# Designing a minibinder against an Effusibacillus DUF402 protein

The target is a DUF402 domain-containing protein from Effusibacillus, and the sequence here may cover just one domain.

Target sequence: MRKVTIISTKHNEARHRVWESAWVKAENPLLLLIPAHTPVYNPDGSVWSSPYGVEAHFSPAHWFNAFVLKKEEGTEWYCNVASPAQYDAEAGIVRFVDYDLDVYVYADGTHKVLDREEFEENSRVMGYPQEVRERVEQGLQELLRAIHERRGPFKDSNQRTRL

Starting minibinder, 85 residues: MELTLEDFRRVAAALGFDPDDFVRLEVLDQRETPDGNTEFTAVAARKDGSAVRATLTHLKFLKPSIFALRVDEEFENAADAARLR

The site centres on the target's strands and loops from His37 to Tyr52, plus residues such as Lys71, Tyr104, Leu114 and Asp115. All structures and binding outcomes here come from computation, not from experiment. Each mutant is built on and compared with the baseline, meaning the best design so far.

## 1. D35H

Binder Asp35 sits in a loop and only grazes target Asp115. With D35H, predicted binding goes down, so the starting design remains the baseline.

The mutant cannot be placed reliably on the target, which leaves the loss unexplained. Simply removing a negative charge near an acidic residue is apparently not enough.

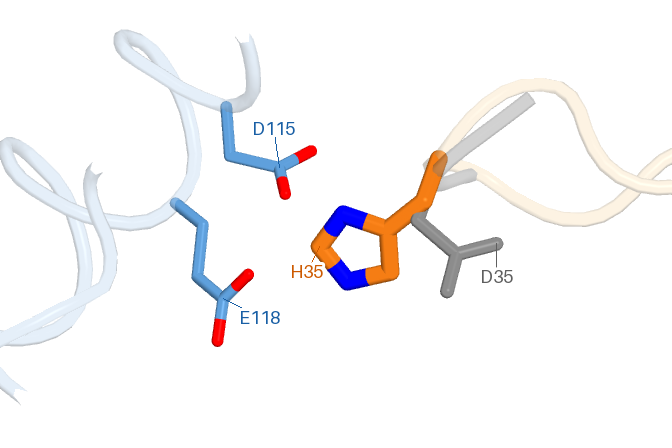
D35H laid onto the baseline pose, with the old side chain gray, the new one orange, and target Asp115 and Glu118 blue. The close-ups each come from a single predicted structure, whose polar contacts are dashed; a bond that most other predictions lack is treated as absent in the text.

## 2. P64W

Pro64, in a binder loop, rests against target Tyr52. Following P64W, modelled binding is reduced, and proline stays.

No dependable complex emerges. Proline restricts the backbone, so the loop may lose its shape, or tryptophan may be too bulky here.

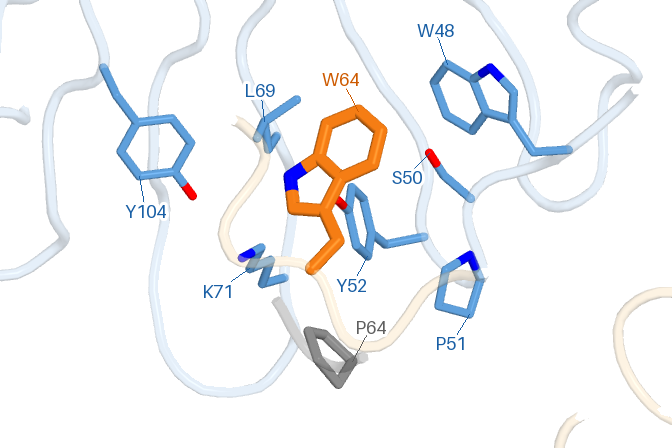
P64W among target residues including Trp48, Pro51, Tyr52 and Lys71.

## 3. L69Y and R70L

On the binder's fourth strand, Leu69 pairs backbone to backbone with target Val47. Binder Arg70 forms a salt bridge with target Asp44, hydrogen-bonds to its backbone, and lies against Gly45 and Ser46. This double mutant's predicted binding is weaker than the baseline's, and both changes are dropped.

Its binding mode is uncertain. Leucine cannot form the salt bridge, a plausible cost, though tyrosine may contribute too.

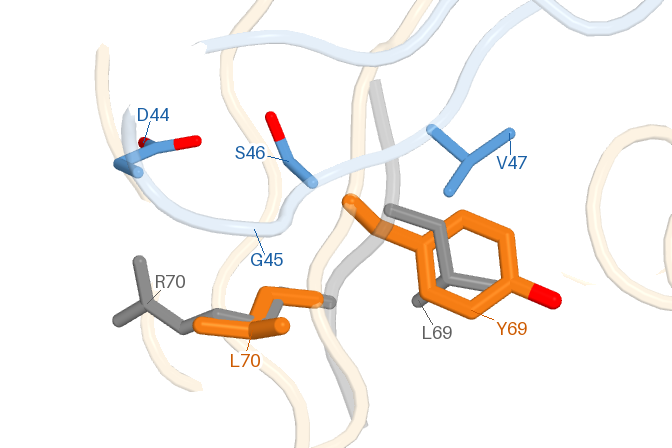
L69Y and R70L laid onto the baseline pose beside target Asp44 through Val47.

## 4. L62Y and A68T

Binder Leu62, in a loop, and Ala68, on the fourth strand, both touch target Trp48. What happens to computed binding with these changes is that it falls, so neither is kept.

There is no trustworthy pose to inspect. Both replacements add bulk and a hydroxyl, and either might spoil the fit around the tryptophan ring.

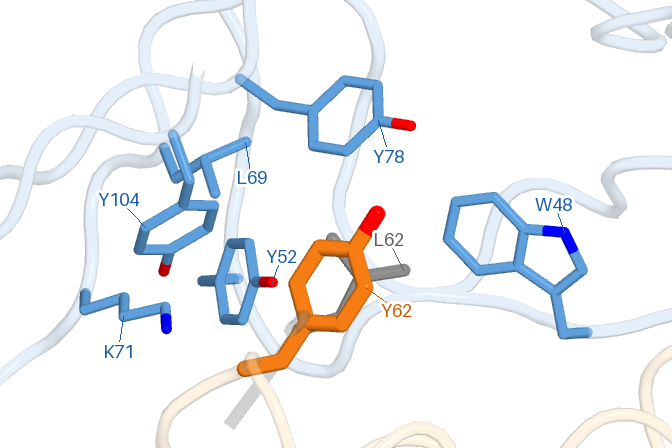
L62Y with target residues including Trp48, Tyr52, Tyr78 and Tyr104.

## 5. L69F and R70L

This mutant again alters binder Leu69, paired with target Val47, and binder Arg70, salt-bridged to Asp44. Following L69F and R70L, predicted binding is reduced, and the baseline holds.

The complex is unresolved. Sharing R70L with mutant 3 makes the lost arginine a suspect, but both mutants also put a ring at position 69.

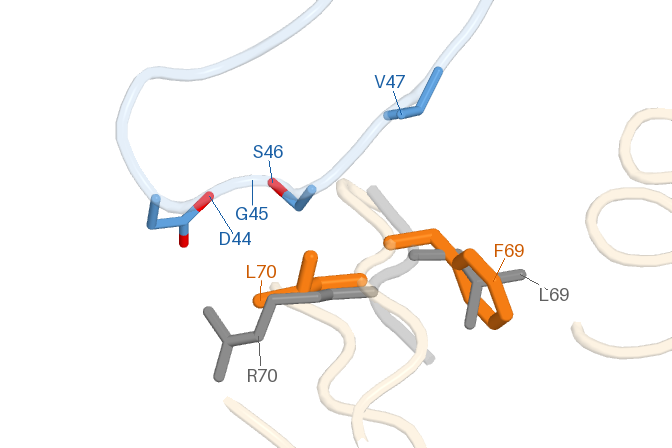
L69F and R70L laid onto the baseline pose near target Asp44, Gly45, Ser46 and Val47.

## 6. A68F

Binder Ala68 meets target Trp48 with just a methyl side chain. The A68F mutant is expected to bind more weakly than the baseline, so alanine stays.

No convincing placement is found. My inference is that the paired strands leave too little room for a phenyl ring.

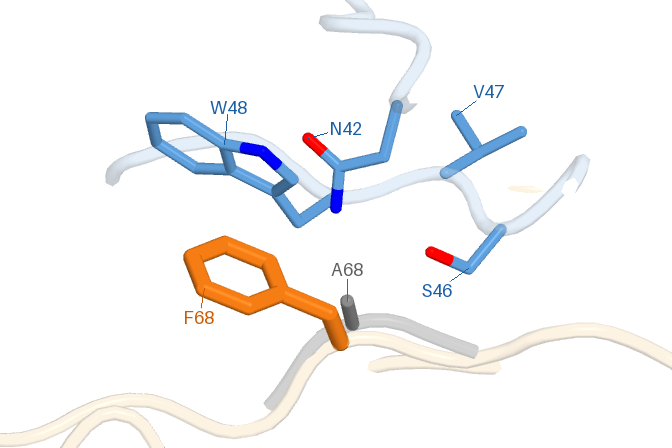
A68F laid onto the baseline pose with target Asn42, Ser46, Val47 and Trp48.

## 7. V11S and A14L

In the binder's first helix, Val11 brushes target Val47 and Ala14 scarcely reaches Ser49. With V11S and A14L, predicted binding rises sharply, and this mutant becomes the baseline.

Leu14 packs against target Val47, Trp48 and Ser49, while Ser11 remains peripheral. Elsewhere, binder Phe61 gains contact with target Tyr104, and the binder's Leu62 backbone hydrogen-bonds to Tyr52. Binder Arg70 loses its hydrogen bond to the Asp44 backbone. Leucine probably covers surface that alanine cannot reach, although neither change is tested alone.

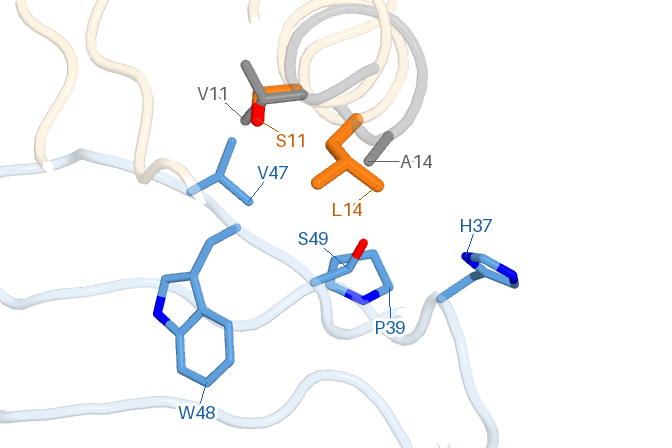
V11S and A14L near target Val47, Trp48 and Ser49, with the old binder laid onto the new pose.

## 8. L15F and D35L

Leu15, in the binder's first helix, leans on target Val47, while binder Asp35 skims Asp115. Following L15F and D35L, modelled binding is greatly reduced, and both are discarded.

Without a reliable pose, the cause stays open. Phenylalanine could crowd Val47, and leucine offers the acidic patch no complementary charge.

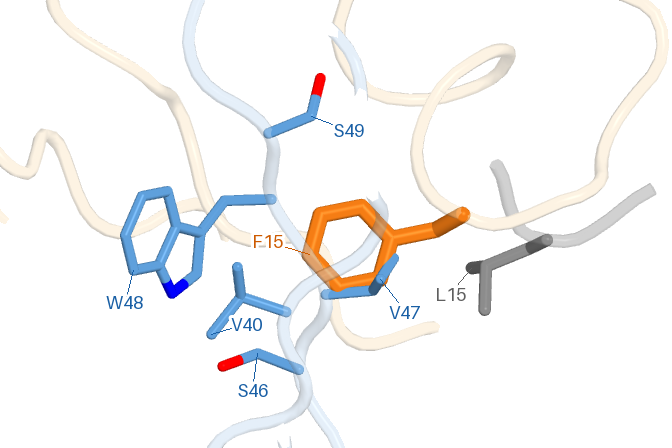
L15F laid onto the baseline pose near target Val40, Val47 and Trp48.

## 9. D35K and F61L

Binder Asp35 still makes only marginal contact with target Asp115. The binder's loop residue Phe61 packs against target Tyr104 and Leu114, with backbone hydrogen bonds to Lys71 and Tyr104. This mutant's predicted binding is stronger than the baseline's, so both changes carry forward.

Lys35 forms salt bridges with target Asp115 and Glu118. Leu61 keeps the backbone bonds and Tyr104 packing, trading Leu114 for Tyr106. Lysine supplies a positive charge that leucine and mostly neutral histidine lack, which may explain the gain, but F61L could share the credit.

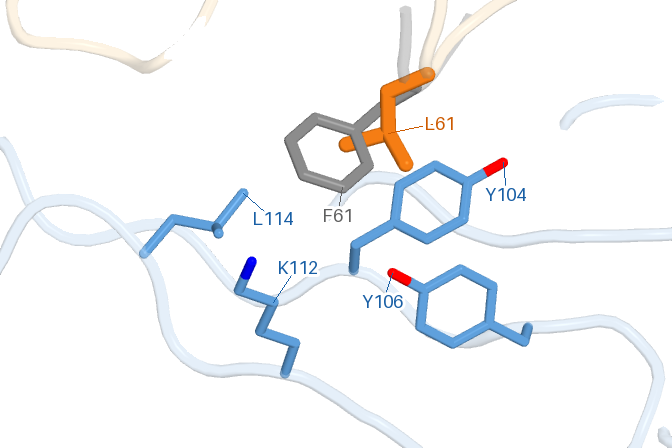
F61L with target Tyr104, Tyr106, Lys112 and Leu114.

## 10. L14V and L69S

Binder Leu14 covers target Val47, Trp48 and Ser49, and binder Leu69 pairs with the Val47 backbone. With L14V and L69S, computed binding goes down, so both leucines stay.

Val14 loses Ser49, while Ser69 preserves the backbone bond. The shorter reach at position 14 is a plausible cause, though serine may also make a poorer strand.

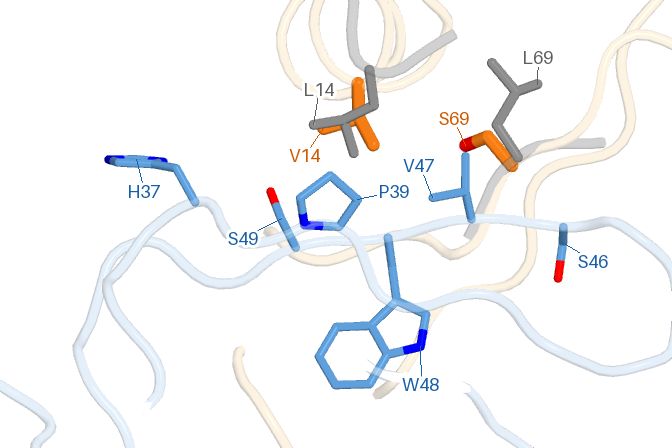
L14V and L69S with target residues including Ser46, Val47, Trp48 and Ser49.

## 11. L14V and L69Y

The same binder leucines change, one spanning target Val47 to Ser49 and the other bonded to the Val47 backbone. Following L14V and L69Y, predicted binding is sharply reduced, and the baseline is unchanged.

Val14 now only grazes Ser49, and binder Lys63 loses its packing against target Tyr52. Tyr69 keeps the strand pairing. Only position 69 differs from mutant 10, so tyrosine looks less suitable than serine in this background, perhaps because it shifts how the binder sits.

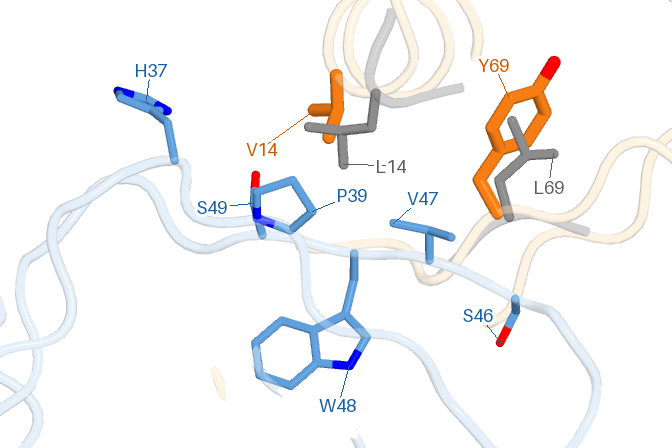
L14V and L69Y with target residues including Pro39, Val47, Trp48 and Ser49.

## 12. A68N and R70A

Binder Ala68 touches target Trp48, and binder Arg70 engages Asp44, Gly45 and Ser46. This mutant's modelled binding is far weaker than the baseline's, and neither change is retained.

Its position on the target is unclear. Asparagine puts a larger, polar group beside Trp48 and alanine removes the salt bridge, so either or both could be responsible.

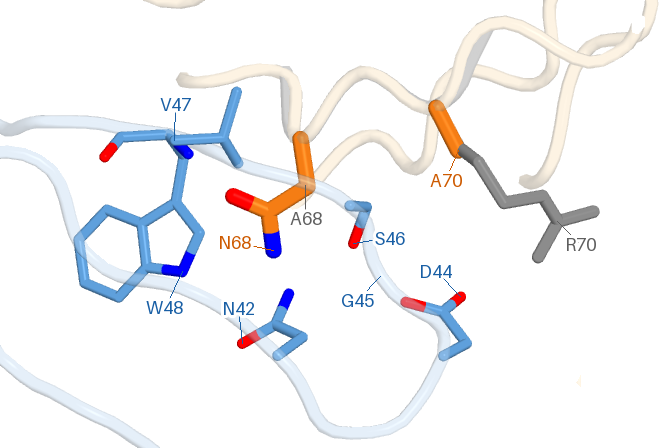
A68N and R70A laid onto the baseline pose near target Asp44, Ser46 and Trp48.

## 13. L59N

Leu59, in a binder loop, also presses on target Trp48. What happens to predicted binding with L59N is that it drops steeply, so leucine stays.

Asn59 contacts target Ile93 instead. The binder also loses its Lys35 salt bridge to Asp115, its Leu62 backbone bond to Lys71 and its Lys63 packing against Pro51. Such scattered losses suggest that hydrophobic contact with Trp48 helps seat the whole binder.

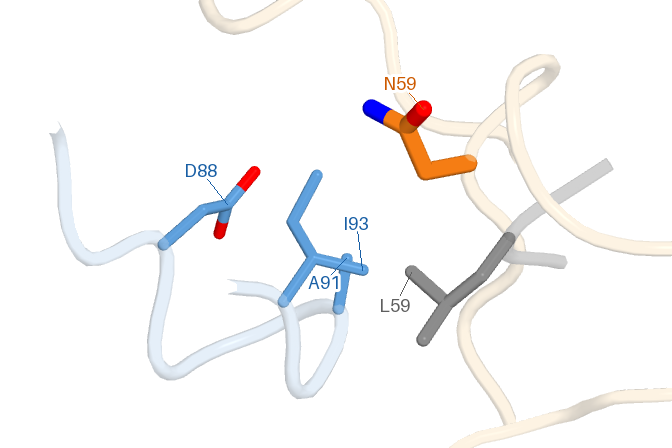
L59N with target Asp88, Ala91 and Ile93, the old binder laid onto the new pose.

## 14. K63G

The binder's loop residue Lys63 lies against target Pro51 and Tyr52. Following K63G, computed binding is greatly enhanced, and glycine joins the baseline.

Gly63 merely brushes target Lys71. Binder Ile66 gains packing against Tyr52, while binder Leu62 loses its backbone bond to Lys71. These contacts hardly explain so large a gain. Glycine may let the loop turn more easily, or removing lysine may ease repulsion from target Lys71.

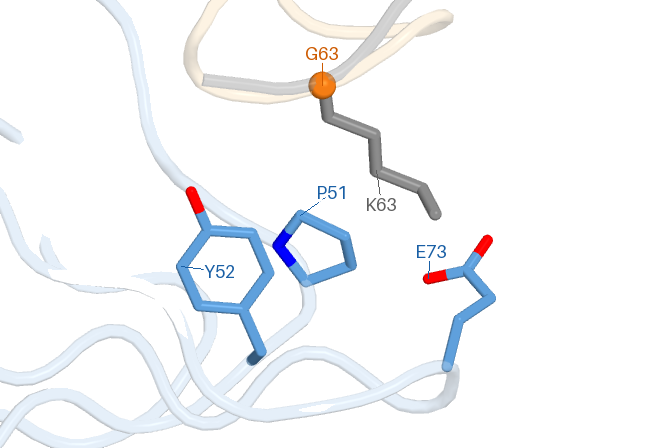
K63G with target Pro51, Tyr52 and Glu73.

## 15. L14Y

Binder Leu14 rests across target Val47, Trp48 and Ser49. The L14Y mutant's predicted binding is on par with the baseline's, and leucine is retained.

Tyr14 packs against target Pro39, Val47 and Ser49, and hydrogen-bonds to Ser49, the His37 backbone and, through its own backbone, Tyr41. Binder Ser11 adds a hydrogen bond to the Val47 backbone. Lost Trp48 packing and the cost of stripping water from polar groups may offset these additions.

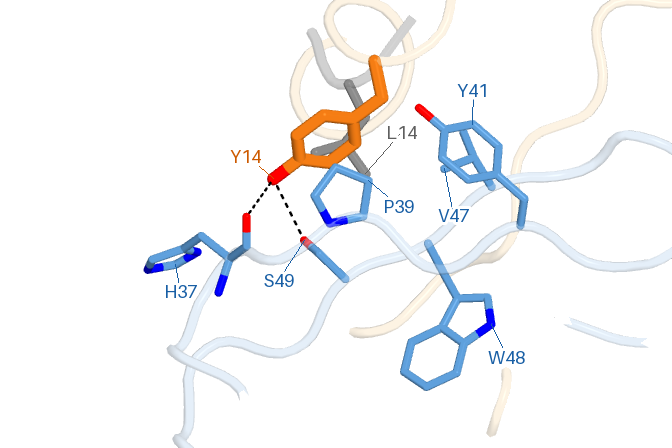
L14Y with target His37, Pro39, Tyr41, Val47, Trp48 and Ser49.

## What this target wants

The best design is mutant 14, carrying V11S, A14L, D35K, F61L and K63G. Its interface is confidently modelled, and its predicted binding is far stronger than the starting design's.

Final sequence: MELTLEDFRRSAALLGFDPDDFVRLEVLDQRETPKGNTEFTAVAARKDGSAVRATLTHLKLLGPSIFALRVDEEFENAADAARLR

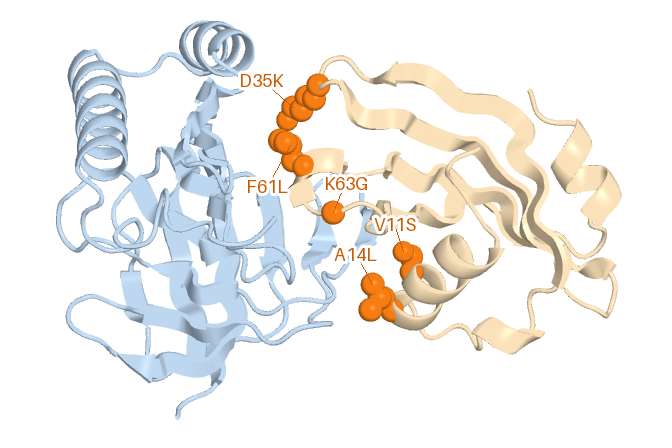
The final complex, with the target pale blue, the binder pale orange and side chains that differ from the start as orange spheres.

The predictions favor a hydrophobic cluster around target Trp48, built from binder Leu14, Leu59, Leu62, Ile66 and a small Ala68, with Leu15 on neighbouring Val47. Position 14 seems to need reach, which leucine and tyrosine provide about equally well. Binder Leu69 supplies strand pairing, and Leu61 lies against target Tyr104 and Tyr106.

Around that core, they favor positive charges facing the target's acids: binder Lys35 at Asp115 and Glu118, and Arg70 at Asp44. The binder loop does best with Gly63 followed by Pro64.

The clearest things to avoid are asparagine at binder position 59, a large ring at 64 or 68, and histidine at 35. Shortening Leu14, enlarging Leu15 or Leu62, putting a ring at 69 and removing Arg70 also look unfavorable, though those predictions come only from paired changes.